# Shaping a minibinder for a GntR-type protein

We begin with a 94-residue minibinder resting its second and third helices against the target, an HTH gntR-type domain-containing protein.

Here is the target: MDRSGGKARHSGDLIAALSGRNLARNLHSDVLWEMGFAIVSGQYAENAILPPDTELLDRFRVSRTVLREALKTLAAKGLIEARARIGTRVLPRNRWNLFDADVLAWHFELGPEVSFLQSLAEVRIGIEIEGAALAAQRRTEAQAELLLAAVDRMEAARTPEEFARHDLEFHKVVADASGNPFMASISALVEMALTAAFTISSPVNEPEALSQTVAVHRNIAQAIVEKSSDGAREAMRVAIAEGFARAAGRMEKA

And here is the starting design: MSPKEILEKFYKDLEELVEDAEKFDGFDDPEEGYIYLVQRLRDIRRKFYRRVFVSRLNGKINKEEVKELKKAMFEVYLEYRKIIVEIFRRAEER

Modelled complex:
Amino acid sequence: MDRSGGKARHSGDLIAALSGRNLARNLHSDVLWEMGFAIVSGQYAENAILPPDTELLDRFRVSRTVLREALKTLAAKGLIEARARIGTRVLPRNRWNLFDADVLAWHFELGPEVSFLQSLAEVRIGIEIEGAALAAQRRTEAQAELLLAAVDRMEAARTPEEFARHDLEFHKVVADASGNPFMASISALVEMALTAAFTISSPVNEPEALSQTVAVHRNIAQAIVEKSSDGAREAMRVAIAEGFARAAGRMEKA
Amino acid sequence: MSPKEILEKFYKDLEELVEDAEKFDGFDDPEEGYIYLVQRLRDIRRKFYRRVFVSRLNGKINKEEVKELKKAMFEVYLEYRKIIVEIFRRAEER
């Protein structure tokens, strides 16, 4: 255990993939993370009133200003709402900003349900197939080379973490090559989904699954290289569907 | 891992953290020392959730056991957070 105050508290790519979580040394971050996780995990139920500020101040040993700022951050994420004379209420799940990196990180730390992964796959299919189609029209030669290289690195990966890193690189290059700044901004969401999926269903230790996953990604890359918008769209749909089906199959058999 | 093994590992990790915290000499910045300890506590929680999740996927525990483990962990986690705060407060007063 490193007691020296060294910087490397993070282990592996999962923490890097969840980069929206800043390990800053201030107490604001401690309050934010603990309260956000407690809400997402259900310790504080939807519509419940949070403990009063005096209890929270004592629990976290922070100033009123620090607590207030952390609660404002949680409110901005859609998790809570301050009500005069009533207290601070946990909002229902349909108010939560699921595109917020911390909210996603809390869900994946808790261990997502199949239905959560299904909902995420539906969004990915609706957005990323168009990202691939745009990439096919707008990619540079350098981006095409990066896609092919990422597929080669996926094929050579020896650990689930290595595979997840290279798969993430692949999808980020597709998003960047789309030339649509919204696609690039969504890559954080894709990053978390892919990291969690490869923890659940990594193909690395299953040669047939690895070969199949590499092949579907190579089909995306090839369609983009050839500037085939329809080919890229269909290849991306297949890749996302295949990844989710593998994860869901593992979770249902468990 | 079985539910019993998961809980035993969790308590072992927590006890080691408390032992380390009681030997804590203090950092040059007390806030930094406190943050270090609570981040270690958070890492222990993260490992617990990962073990539960992986054990569920591998068929070693069922849905009801997952629910029971998460509830038990949450109560224990809050208790140990209080212990860490108290240890830090005593060290700070010295």

The binder's helix 2 runs from the target's L27, past W33 and F37, to I200 and M251. Helix 3 lies alongside, reaching the target's D30, E34 and F60. Nothing here is measured in a lab: both the structures and the outcomes are computed. Each design is compared with its parent, the best design so far.

## 1. Position 35

Judged against the parent, changing I to H at position 35 weakens predicted binding. On helix 2, the isoleucine packs against the target's N26 and L27. Histidine meets the target's A24 and R25 instead, and the whole binder shifts. A polar ring is probably a poor partner for that leucine, and we keep isoleucine.

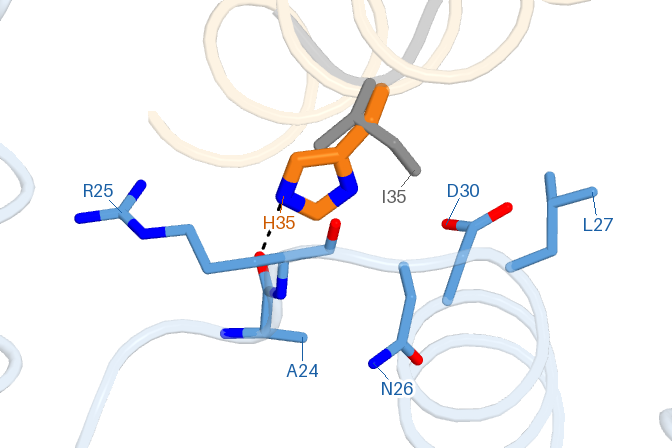
I to H at position 35 near the target's A24 to L27, with the old side chain gray, the new one orange and target residues blue. Only one of the repeated predictions is pictured each time, with dashes for its possible hydrogen bonds; a bond that most other predictions lack is treated as absent in the text.

## 2. Position 81

For R to V at position 81, the predicted verdict is strongly unfavorable. This helix 3 arginine forms a salt bridge with the target's D30 and leans on its F60. With valine, no reliable placement of the binder emerges, so we cannot read new contacts. Presumably a short, neutral side chain can do neither job.

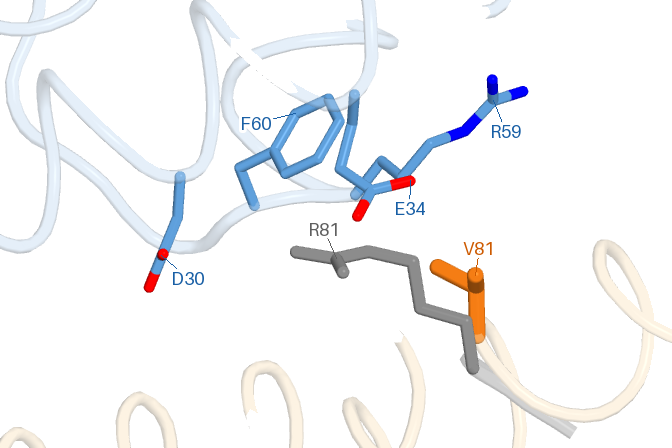
R to V at position 81, with the target's D30, E34, R59 and F60.

## 3. Positions 35 and 78

Computationally, the binder carrying I to L at position 35 and L to D at position 78 binds better than its parent. Leucine 35 preserves the packing on the target's N26 and L27. On helix 3, the old leucine 78 has no consistent partner, while aspartate makes a salt bridge with the target's R59. That charge pair is a tempting explanation, but we cannot separate the two changes. Both enter the new parent.

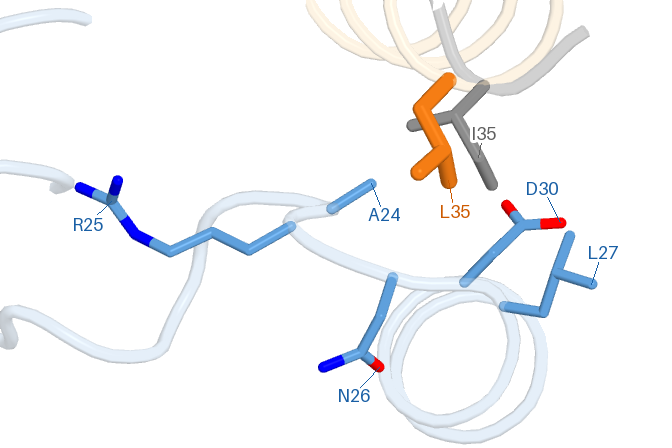
I to L at position 35, beside the target's N26 and L27.

## 4. Position 81

With R to L at position 81, predicted recognition of the target is far poorer than in the parent. Leucine touches the target's R59 but gives up both the D30 salt bridge and the F60 contact. It is longer than valine yet also fails badly, which suggests that the missing charge matters.

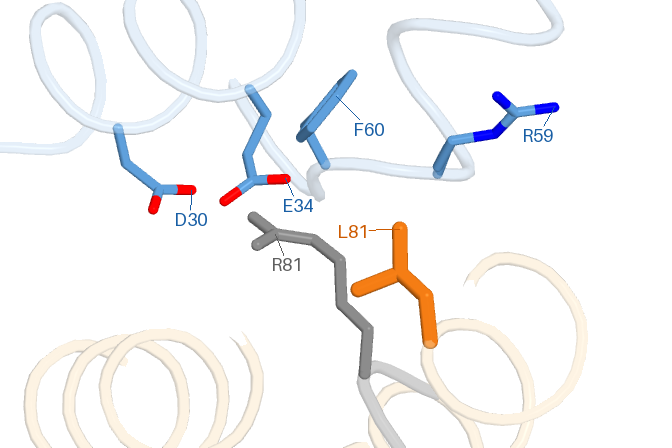
R to L at position 81, among the target's D30, R59 and F60.

## 5. Positions 31 and 35

After E to L at position 31 and L to I at position 35, we expect the binder to hold less tightly. On helix 2, residue 31 trades the target's L27 for L23, while residue 35 adds L23 to its existing partners. The binder's R56 and K70 gain hydrogen bonds to the target backbone, but its R46 and D78 lose salt bridges to the target's E109 and R59. Those losses may outweigh the gains, though neither change can be blamed alone.

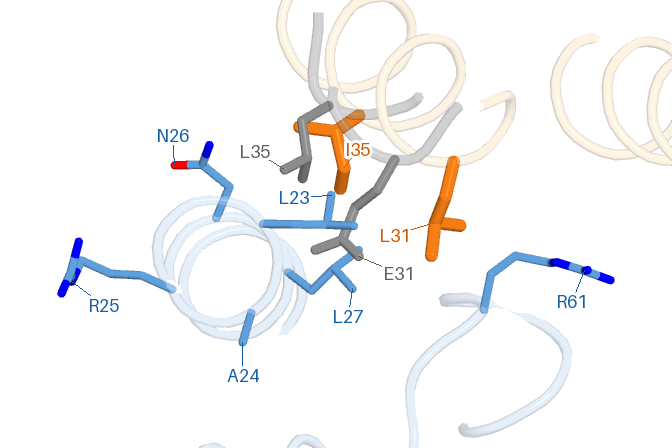
E to L at position 31 and L to I at position 35, near the target's L23, N26 and L27.

## 6. Position 81

Compared with the parent, R to K at position 81 lowers predicted binding, though less drastically than valine or leucine. Lysine keeps the salt bridge to the target's D30 but loses F60, and the binder's D78 lets go of the target's R59. Charge appears to do part of the job, with arginine's broad, flat tip perhaps supplying the rest.

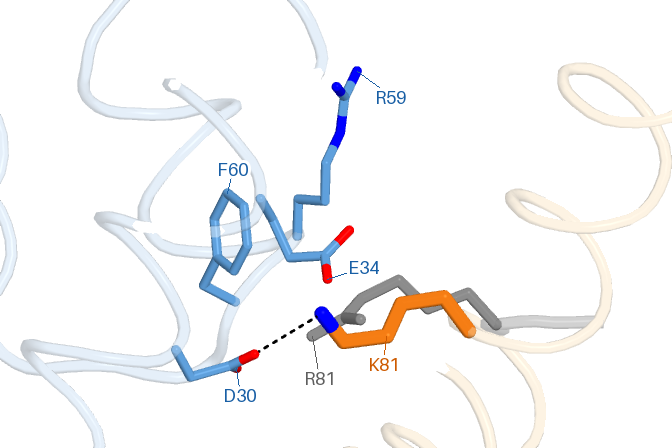
R to K at position 81, with the target's D30, E34, R59 and F60.

## 7. Position 49

For Y to K at position 49, the computed verdict is unfavorable. This helix 2 tyrosine rests on the target's F37 and L110. Lysine touches both, adds E109, and hydrogen-bonds to the backbone of the target's E109 and L110. But the binder shifts, and its R46 and F53 lose their packing on the target's E109 and G111. An aromatic ring probably seats this nonpolar patch better than a flexible, charged chain.

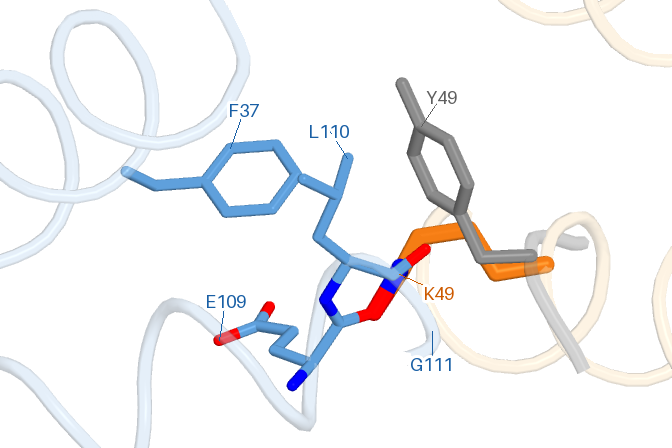
Y to K at position 49, with the target's F37, E109, L110 and G111.

## 8. Positions 45 and 78

In the model, a binder with R to H at position 45 and D to W at position 78 binds less well than its parent. On helix 2, histidine 45 keeps the target's F37 and adds W33, but loses arginine's salt bridge to E34. Tryptophan 78 merely packs against the target's R59, where aspartate pairs with its charge. Losing two salt bridges plausibly explains the result, although we cannot apportion the cost.

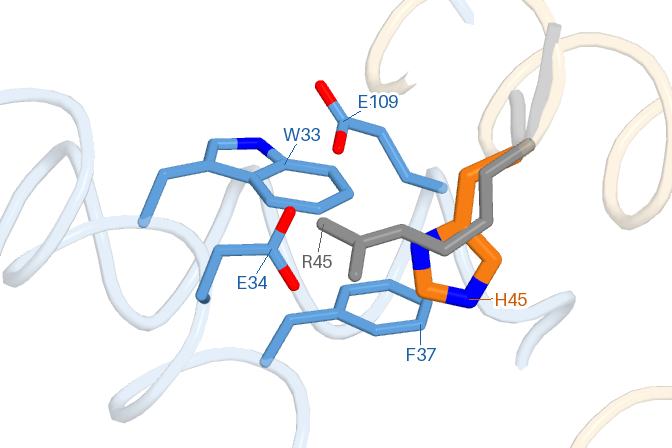
R to H at position 45, near the target's W33, E34 and F37.

## 9. Position 53

With F to W at position 53, predicted recognition improves over the parent. Late in helix 2, phenylalanine contacts the target's G111, I200 and M251. Tryptophan keeps the first two, exchanges M251 for P112, and hydrogen-bonds to that proline's backbone. Its ring NH, which phenylalanine lacks, likely suits a nonpolar site with an available backbone carbonyl. We carry W53 forward.

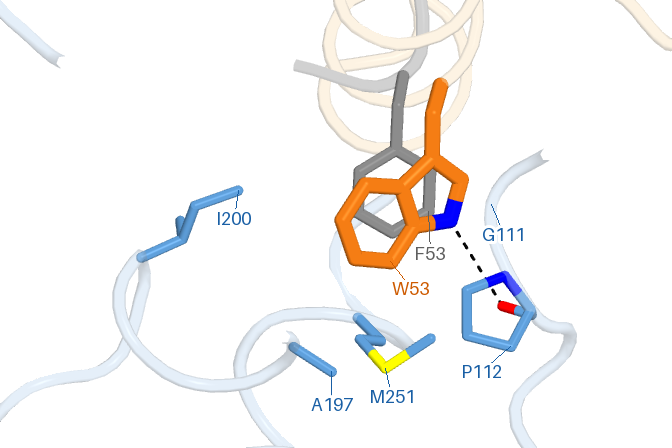
F to W at position 53, with the target's G111, P112, I200 and M251.

## 10. Positions 58 and 81

Following N to V at position 58 and R to K at position 81, binding is expected to loosen. Residue 58, on helix 2, only grazes the target's A254 in either form. Lysine 81 again keeps the target's D30 and loses F60. Since lysine alone also hurts an earlier parent, it is the likelier cause, and valine's effect remains unknown.

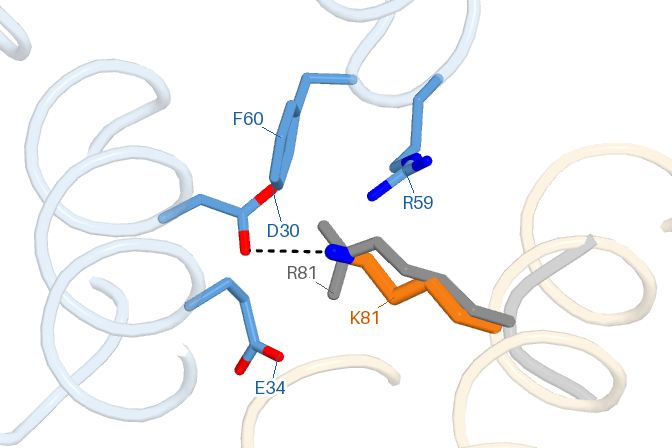
R to K at position 81, beside the target's D30 and F60.

## 11. Position 57

Against the parent, L to M at position 57 leaves predicted binding about the same. Both side chains, near the end of helix 2, pack on the target's M251, and methionine also reaches I200. This spot seems to accept either nonpolar shape, and leucine stays.

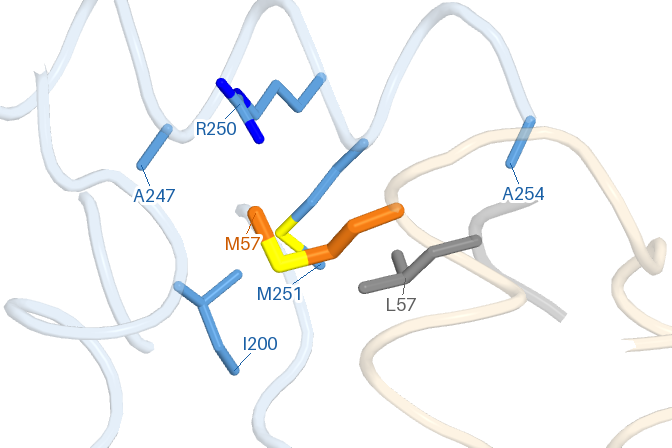
L to M at position 57, near the target's I200 and M251.

## 12. Position 42

For R to F at position 42, the prediction is unfavorable. In this parent, the helix 2 arginine packs on the target's W33 and E34. Phenylalanine keeps W33 but swaps E34 for A24. Despite new contacts nearby, the binder's W53 and D78 lose hydrogen bonds to the target's P112 and Q43. Arginine probably fits the acidic surroundings better, given its salt bridges to the target's D30 and E34 in the starting design.

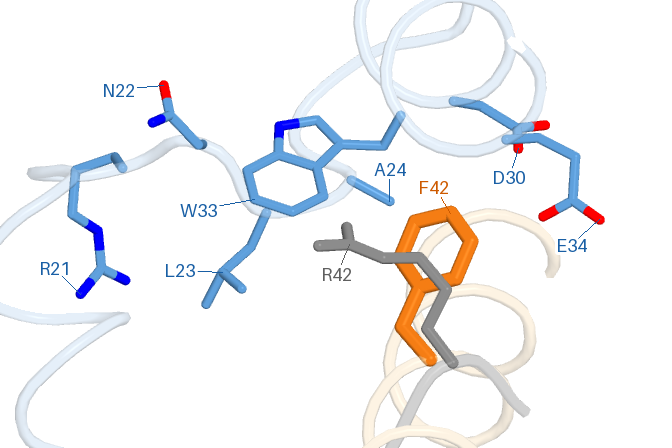
R to F at position 42, with the target's A24, D30, W33 and E34.

## 13. Position 77

Computationally, Y to F at position 77 binds less well than the parent. On helix 3, both rings pack against the target's E34, but only tyrosine can hydrogen-bond to it. The binder's W53 hydrogen bond and its E92 salt bridge to the target's R61 also disappear. The hydroxyl seems to earn its place by partnering a carboxylate.

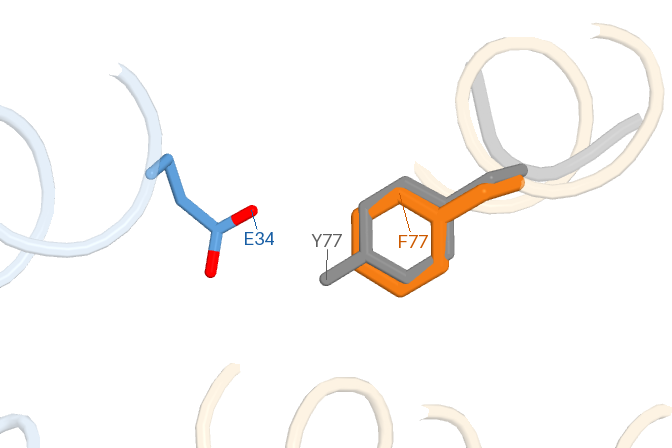
Y to F at position 77, beside the target's E34.

## 14. Position 49

With Y to F at position 49, predicted recognition is better than in the parent. The ring still packs on the target's F37 and L110. Elsewhere, the binder's L57 reaches the target's I200, its F74 meets F37, and its K70 hydrogen-bonds to the backbone of S41. Unlike Y77, this tyrosine shows no hydrogen bond to the target, so shedding its hydroxyl may allow a snugger nonpolar fit. We keep the change.

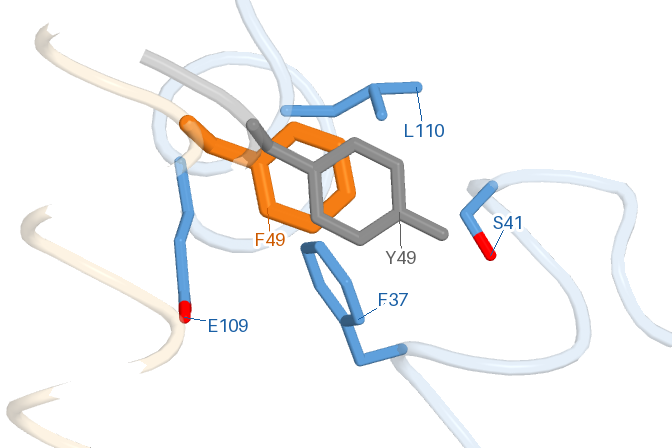
Y to F at position 49, with the target's F37, S41, E109 and L110.

## What this target wants

Design 14 is the best overall, with a confidently modelled interface and predicted binding far better than at the start. It carries I to L at position 35, Y to F at position 49, F to W at position 53 and L to D at position 78.

Its sequence is: MSPKEILEKFYKDLEELVEDAEKFDGFDDPEEGYLYLVQRLRDIRRKFFRRVWVSRLNGKINKEEVKELKKAMFEVYDEYRKIIVEIFRRAEER

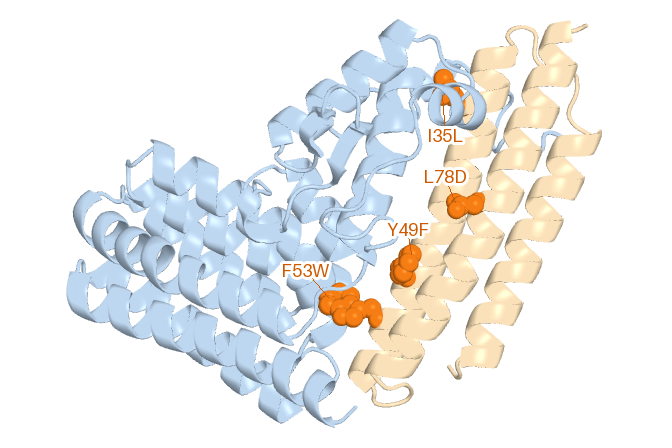
The final complex, with the target pale blue, the binder pale orange and the side chains that differ from the start as orange spheres.

Around the target's acidic D30 and E34, the predictions favor arginine at binder position 81 above all, along with R42 and the hydroxyl of Y77. They also support keeping the binder's R45 by the target's E34 and its D78 by R59, although those two are tested only in combined changes.

Along helix 2, they favor an aliphatic residue at 35 against the target's L27, phenylalanine at 49 on F37 and L110, and tryptophan at 53 beside P112. Leucine or methionine serves at 57.

They discourage replacing R81, especially with a nonpolar residue, and putting histidine at 35, phenylalanine at 42 or 77, or lysine at 49. Extra contacts alone are a poor guide: the modelled interface does best when each side chain matches the chemistry it faces.